Antibody variants against a DUF5615 domain-containing protein

Target, a DUF5615 domain-containing protein from the Bacteroidota/Chlorobiota group: MNFLVDVNLPKHFSFFNHSNFLHLVDINPCMTDEEVWDYALEKGYTILTKDSDFYYKCLKNKVSPKIIQFRLGNVTLKQLHEYFKEHWEELVRQIEQATLVLAERDKLTILV

Starting antibody Fv, numbered sequentially along its heavy (H:) and light (L:) chains: VH: QITLKESGPTLVKPTQTLTLTCTVSGFSLTSYAVHWIRQPPGKALEWLGVIYVNGGTKYNAAFMSRLTITKDNSKNQVVLTMNNMDPVDTATYYCARSGSGTFSFGYWGQGTLVTVSS VL: DIQMTQSPSSLSASVGDRVTITCKASQDISNKLAWYQQKPGKAPKLLIYDASSRFTGVPDRFSGSGYGTDFTFTISSLQPEDIATYFCQQNKKRPGTFGQGTKLEIK

This is the structural model for those sequences.
Amino acid sequence: MNFLVDVNLPKHFSFFNHSNFLHLVDINPCMTDEEVWDYALEKGYTILTKDSDFYYKCLKNKVSPKIIQFRLGNVTLKQLHEYFKEHWEELVRQIEQATLVLAERDKLTILV
Amino acid sequence: QITLKESGPTLVKPTQTLTLTCTVSGFSLTSYAVHWIRQPPGKALEWLGVIYVNGGTKYNAAFMSRLTITKDNSKNQVVLTMNNMDPVDTATYYCARSGSGTFSFGYWGQGTLVTVSS
Amino acid sequence: DIQMTQSPSSLSASVGDRVTITCKASQDISNKLAWYQQKPGKAPKLLIYDASSRFTGVPDRFSGSGYGTDFTFTISSLQPEDIATYFCQQNKKRPGTFGQGTKLEIK
């Protein structure tokens, strides 16, 4: 599974230092949400984002890329690392069978 | 090496259904969308539609009532079905993939001419 | 649908000439314009994407510029193998629409 990392997530984050992650800063940091959406569909990426605009686009469209939206508030890089270390495998497992996962501190919300 | 190749009938009678197959190699249908484009003789190219990696489709509104695109990832095949063919649908039909780093079509099949006549 | 208007419709030039073709979009497409070369009986070849970026393997004599609605494609020094039809495509909005083309001949 390949992930497209939105600009609102850190580029210098060790979980993203693998070939299956592509950060938007490395492509075009000025891509619109429409362009990010189309890129993900065209190239088969799961979108990782903090932005709720992809959640609303997913609800409005029959055809959607897979999306993981993080709703963790303002966290340090250390806190983000701890969250990914604990939850990443579960997030991947859930999004494989779903279209949207809302990732919060203490719960996941799944939209099939 | 990335290749796409269209196959299917070259002659179709009016009202019949056209079925074309695009066979791909050098990339996976789990990694790239595949588009169908046609070119009537002496005229501009027309985008017909796309099948995305996740199997979702989008069609040009002008054709969406009679156009279906499907795929089989394991066979590396994308299938165009177009119902109720008419002589104005005579064209060369191409399948295409976007280039790396762009939405523009960097890779095209050789095309197949489909003639619709009695 | 976004209309793409090319000019000229045909062009005759000598080897070594600078050739310029223009493309106008009916609405703002930012830099989302591609240029293709098509030889008779062959599939199109992508030359330029995002208005000015050369696709892999495309010679330096091919270039593009423009933003918004007005776009230019240039061959800096025409070669005999450049005989073809050239056309633009917008990919800002689906359906991605194509220009009618410019037929380029050598005198």

Every structure and every effect on binding described here comes from computation, not from experiment.

Q: How does H:T102→D, in CDR-H3, compare with the starting design?

A: It ranks about the same. H:T102 hydrogen-bonds to target K43 through its backbone, whereas aspartate only grazes that lysine. An acid near a lysine might seem a natural match, but no salt bridge appears. The starting design remains the running best.

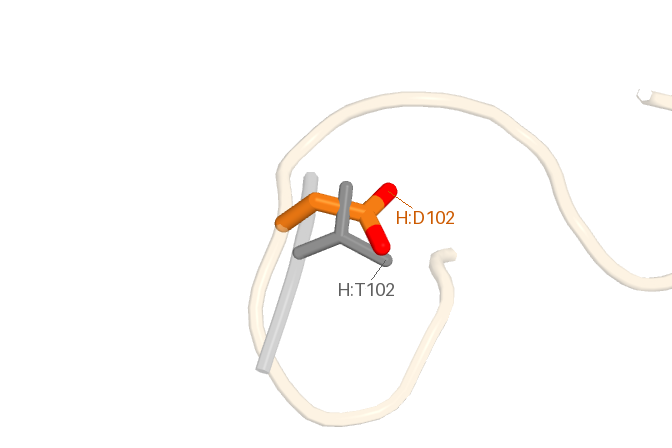
H:T102→D, with the old side chain gray and the new one orange; target residues are blue in close-ups, though none is near enough to be drawn here. Dashes in these pictures mark polar contacts in a single prediction; the text follows the consensus of the predictions, so the two can differ.

Q: What does H:A33→Y do in CDR-H1?

A: The candidate is predicted to bind far worse and is dropped. H:A33 sits against target E42, and their backbones share a hydrogen bond. With tyrosine, the antibody cannot be placed reliably on the target. Such a close backbone approach probably leaves no room for a ring.

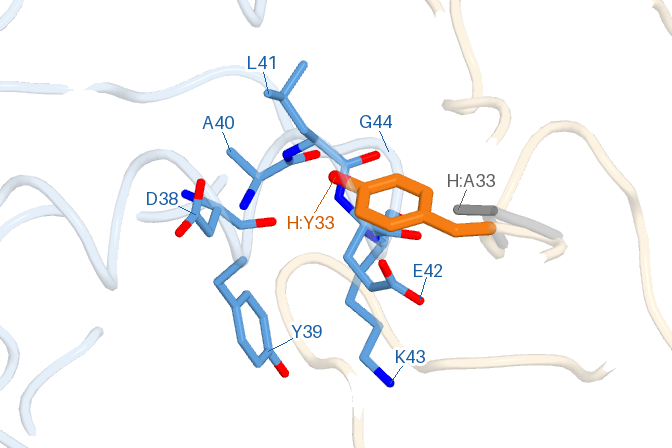
H:A33→Y laid onto the earlier design's pose, beside target residues D38 through G44.

Q: How does H:A33→H fare at the same position?

A: It is strongly disfavored by the calculation, so alanine stays. The close fit against target E42 again gives way to an uncertain binding mode. Histidine is smaller than tyrosine and can hydrogen-bond to glutamate, but it is still much larger than alanine, which suggests that size is the shared problem.

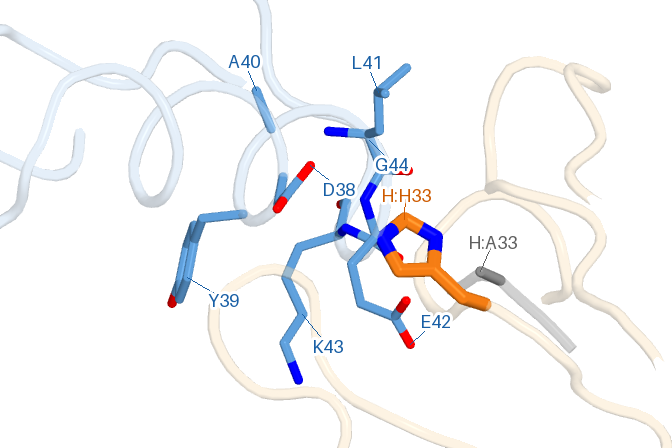
H:A33→H laid onto the earlier design's pose, beside target residues D38 through G44.

Q: What follows from H:Y52→F, which removes a hydroxyl group in CDR-H2?

A: This candidate ranks far worse and is not kept. H:Y52 rests on the hydrophobic target residues L41 and V63, while the variant yields no dependable model of the complex. Phenylalanine should suit those neighbors too, so the contacts do not explain the loss.

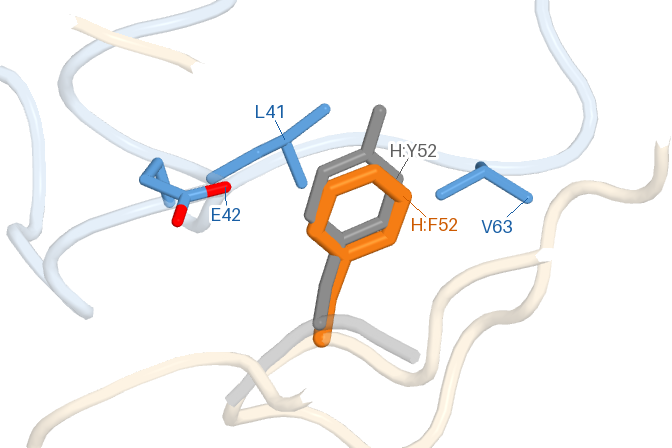
H:Y52→F with target L41, E42 and V63.

Q: What is the effect of H:F103→M in CDR-H3?

A: It is predicted to stabilize the complex, and the candidate becomes the running best. Phenylalanine lies against D38, Y39 and E42 on a target helix, whereas methionine has no consistent partner in this model. H:T102 now packs against target D38 and Y39, and H:V53 against target K43, while H:S98, H:G99 and H:T102 lose their hydrogen bonds to that lysine. A flexible side chain may let the loop settle more comfortably, though this exchange of contacts gives no clear reason for the gain.

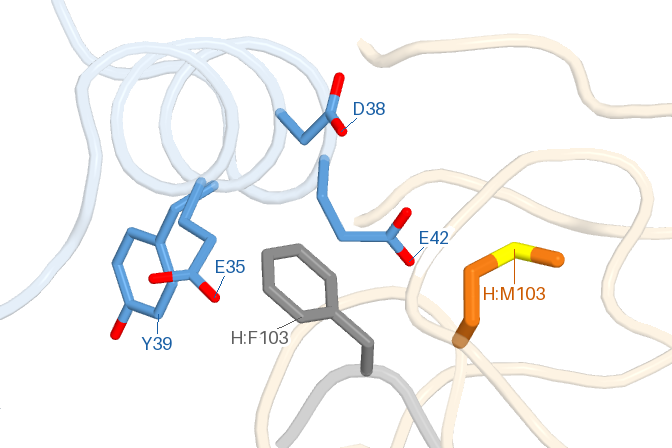
H:F103→M with target E35, D38, Y39 and E42.

Q: How does the pair H:S31→D/H:S98→T, in CDR-H1 and CDR-H3, perform?

A: The pair is favored by the calculation, and both changes join the running best. Like serine before it, H:D31 only skims the target. H:T98 keeps the hydrogen bond and packing with target E42 and adds a bond to target K43. The backbones of H:G99 and H:T102 regain their bonds to that lysine, and H:M103 meets target D38. Threonine's branched side chain may steady the loop, but neither change is tested alone, so neither can take the credit.

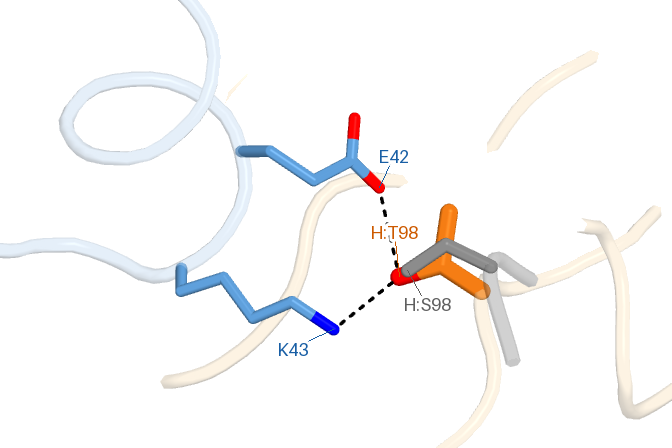
H:S98→T with target E42 and K43.

Q: What happens with H:Y52→D/H:N54→S, both in CDR-H2?

A: Together they are predicted to destabilize the complex greatly, and neither is kept. In the running best, H:Y52 covers target L41 and V63, and H:N54 hydrogen-bonds to the backbone of target S64. The variant has no trustworthy placement. A charge facing a hydrophobic patch is a plausible cause, although its effect cannot be separated from that of losing the asparagine.

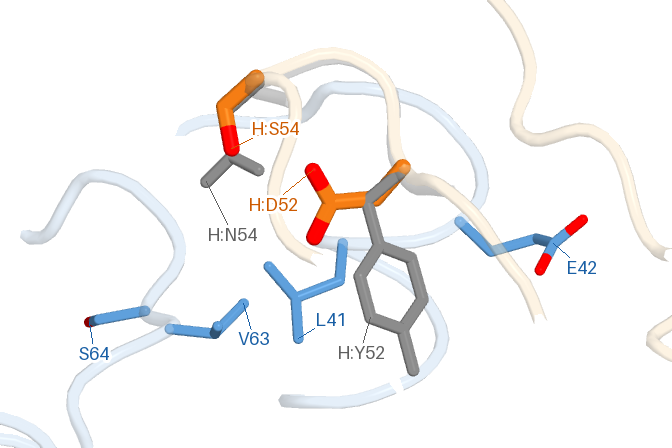
H:Y52→D/H:N54→S laid onto the earlier design's pose, with target L41, E42, V63 and S64.

Q: Where does H:G101→I, in CDR-H3, rank?

A: It ranks better and is carried forward. Glycine only brushes target K43, whereas H:I101 forms a hydrogen bond from its backbone to target Y39. Because the side chain does not make that bond, isoleucine may help by restricting a flexible stretch of loop to a useful shape.

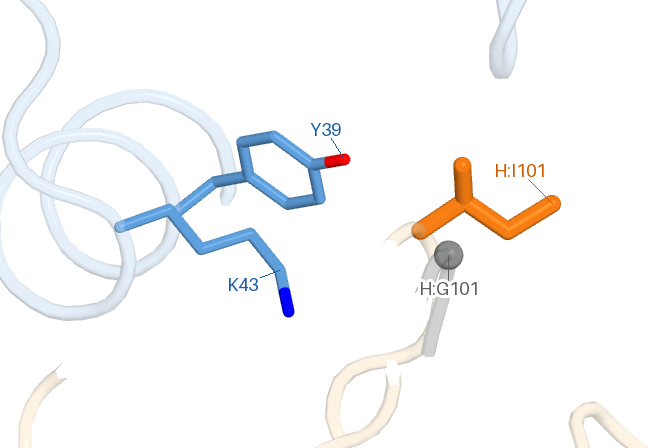
H:G101→I with target Y39 and K43.

Q: What about H:G99→R, at another glycine in that loop?

A: This change is predicted to be very harmful and is discarded. The backbone of H:G99 bonds to target K43, but arginine finds no lasting contact. H:T98 and H:T102 also lose their bonds to the lysine. New packing, of H:V53 on target K43 and H:I101 on target I27 and Y39, does not compensate. Arginine's bulk, or its positive charge near the lysine, probably disturbs the loop.

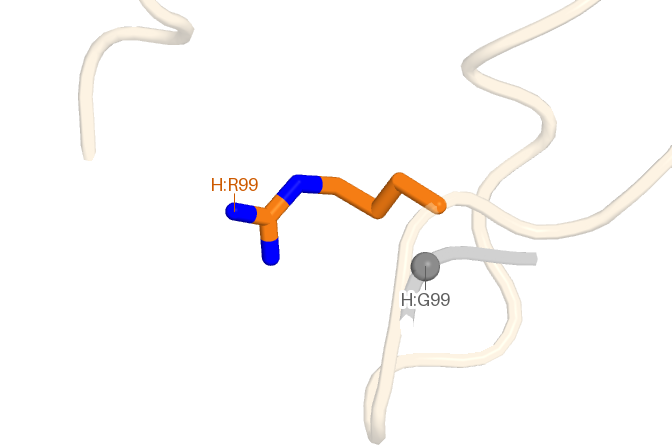
H:G99→R, with no target residue near enough to be drawn.

Q: How does H:Y52→F behave in the current running best?

A: Here it is predicted to be harmless, with no real gain, so tyrosine stays. Phenylalanine retains the packing on target L41 and V63 but not on E42, and L:R94 moves its salt bridge from target E42 to D38. The hydroxyl appears dispensable in this setting. The same change ranks far worse in the starting design, so its effect depends on the surrounding sequence.

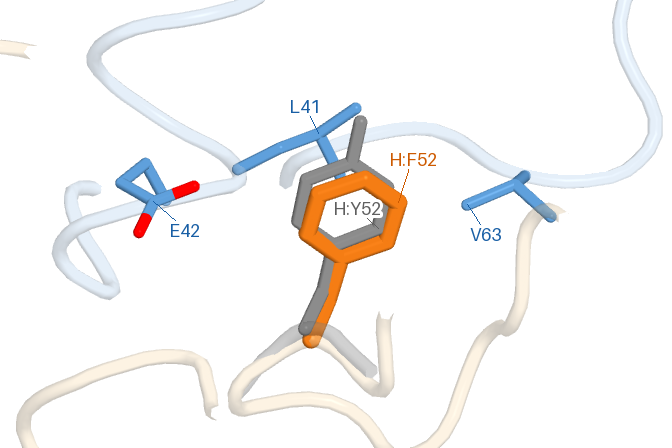
H:Y52→F with target L41, E42 and V63.

Q: What does H:G106→A do near the end of CDR-H3?

A: The ranking is essentially unchanged, and the running best stands. Neither residue makes a persistent contact with the target, so the extra methyl group seems to be accommodated without contributing anything.

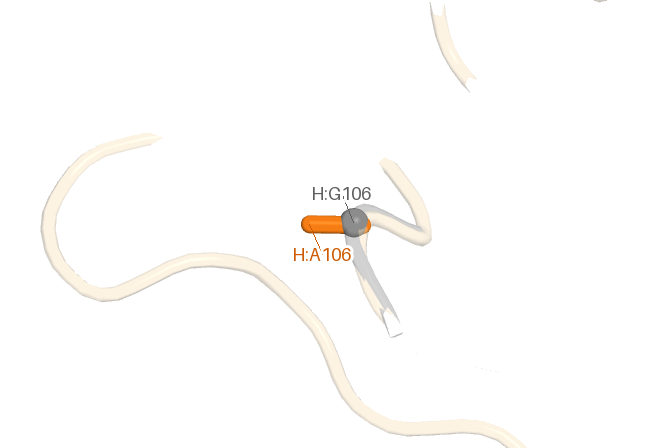
H:G106→A, with no target residue near enough to be drawn.

Q: How does the calculation treat H:Y52→N in CDR-H2?

A: It strongly disfavors the change, which is dropped. Tyrosine spans target L41, E42 and V63, while the asparagine variant has no reliable bound arrangement. Taken with the other substitutions here, this suggests that a short polar side chain cannot replace the ring on this largely hydrophobic patch.

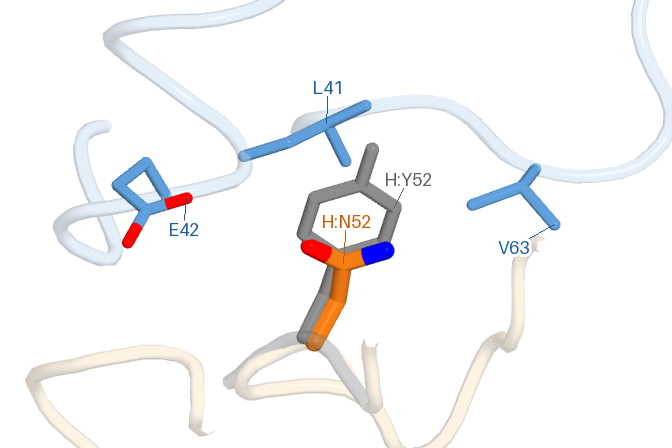
H:Y52→N laid onto the earlier design's pose, with target L41, E42 and V63.

Q: What comes of H:V53→L, one position along?

A: The candidate is predicted to bind worse, so valine is retained. H:V53 fits against target G44, in a loop, whereas leucine makes only glancing contact with target L41 through G44. CDR-H1 suffers as well: H:Y32 loses its packing on target K43, and H:A33 loses both its packing and its backbone bond with target E42. Leucine's shape may nudge that neighboring loop off the helix.

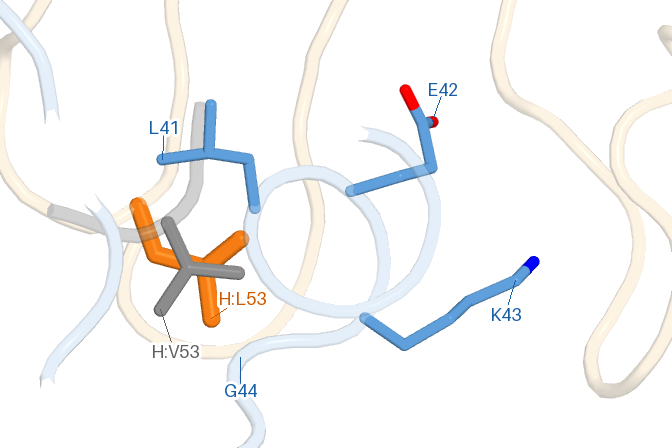
H:V53→L with target L41, E42, K43 and G44.

Q: What if H:M103→F restores the original residue in CDR-H3?

A: The reversal ranks far worse, and methionine stays. Both side chains lie against target D38, Y39 and E42, so the contacts alone do not account for the difference. Both directions of this swap favor methionine, perhaps because it adapts to the helix surface more easily than a rigid ring.

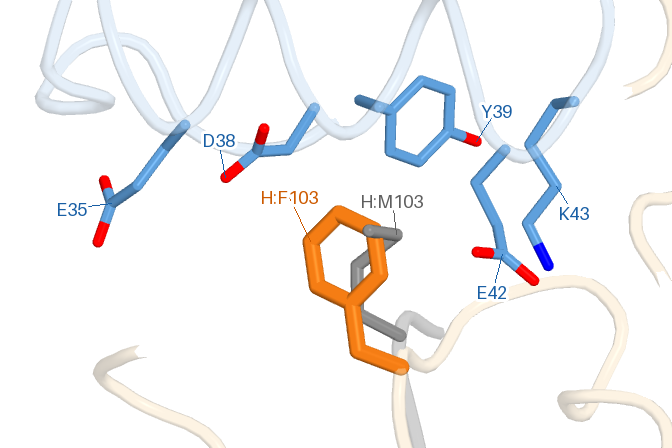
H:M103→F with target E35, D38, Y39, E42 and K43.

Q: How does H:V53→S/H:I101→V, shrinking side chains in CDR-H2 and CDR-H3, compare?

A: The pair is predicted to be roughly neutral and is not adopted. Serine gives up valine's packing on target G44, and H:V101 lacks the backbone bond to target Y39. Meanwhile, the backbones of H:D31 and target G44 form a hydrogen bond, which may offset those losses.

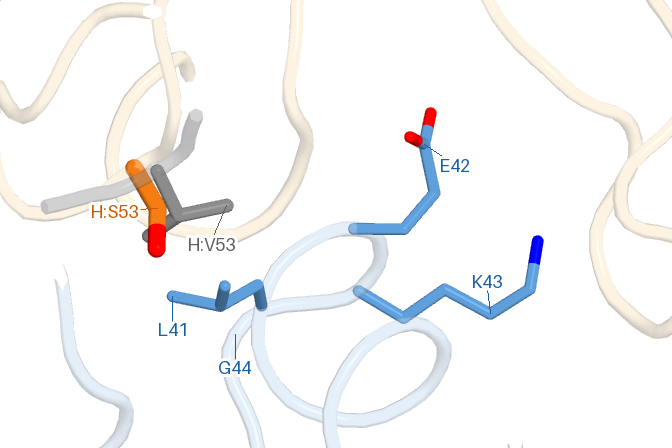
H:V53→S with target L41, E42, K43 and G44.

Q: And H:V53→I/H:S100→L, which enlarges side chains in the same loops?

A: This candidate ranks about level with the running best, which stays in place. H:I53 leans on target K43 instead of G44, and H:Y32 and H:A33 lose the same contacts as with H:V53→L. However, H:L100 gains a backbone bond to target K43, which serine hardly reaches, and L:K92 packs against target E35. The gains and losses may cancel.

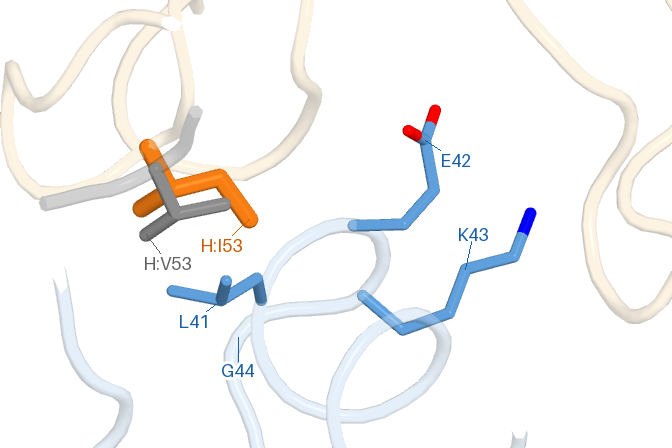
H:V53→I with target L41, E42, K43 and G44.

Q: What results from H:G56→R in CDR-H2?

A: It is predicted to destabilize the complex and is left out. Arginine packs against target V63, which glycine scarcely meets, so the contacts do not explain the decline. The loop may need glycine's backbone freedom, or a charged side chain may be poorly suited to this nonpolar spot.

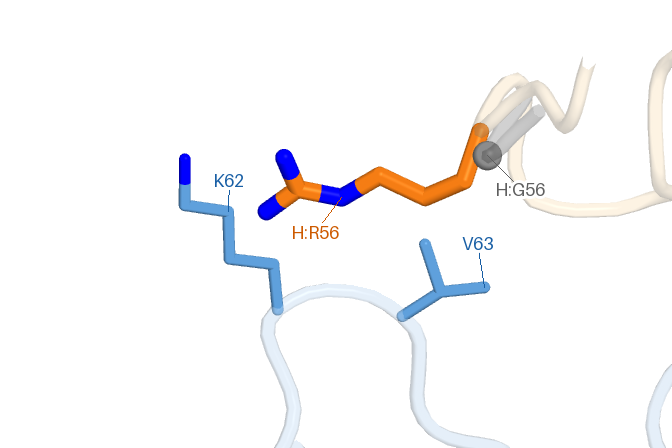
H:G56→R with target K62 and V63.

The best design overall carries H:S31→D/H:S98→T/H:G101→I/H:F103→M. Its interface is modelled with confidence, and it is predicted to bind far better than the starting design.

Its sequence is: VH: QITLKESGPTLVKPTQTLTLTCTVSGFSLTDYAVHWIRQPPGKALEWLGVIYVNGGTKYNAAFMSRLTITKDNSKNQVVLTMNNMDPVDTATYYCARTGSITMSFGYWGQGTLVTVSS VL: DIQMTQSPSSLSASVGDRVTITCKASQDISNKLAWYQQKPGKAPKLLIYDASSRFTGVPDRFSGSGYGTDFTFTISSLQPEDIATYFCQQNKKRPGTFGQGTKLEIK

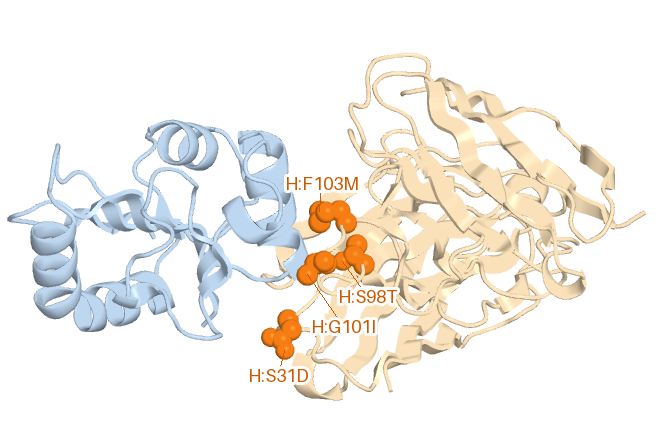
The whole final complex, with the target pale blue, the antibody pale orange and the side chains that differ from the start as orange spheres.

The predictions favor a binder that surrounds target E42 and K43 at the end of their helix. Target E42 takes hydrogen bonds from H:H35 and H:T98, a backbone bond from H:A33 and a salt bridge from L:R94. Target K43 lies against H:Y32 and bonds to H:T98 and the backbones of H:G99 and H:T102. This close approach appears to need small residues at H:33 and H:99. Threonine at H:98 is favored in company with aspartate at H:31.

Along the helix, the calculation prefers flexible methionine to phenylalanine at H:103, and isoleucine to glycine at H:101, while L:K92 pairs with target E35 in the final model. Over target L41 and V63, it favors an aromatic ring at H:52, most dependably tyrosine, with compact H:V53 against target G44 and H:N54 bonding to the backbone of target S64.

The predictions argue against rings at H:33, short polar or acidic residues at H:52, leucine at H:53, and arginine in place of H:G56 or H:G99. Overall, they favor a close fit to this helix over simply adding bulk or charge.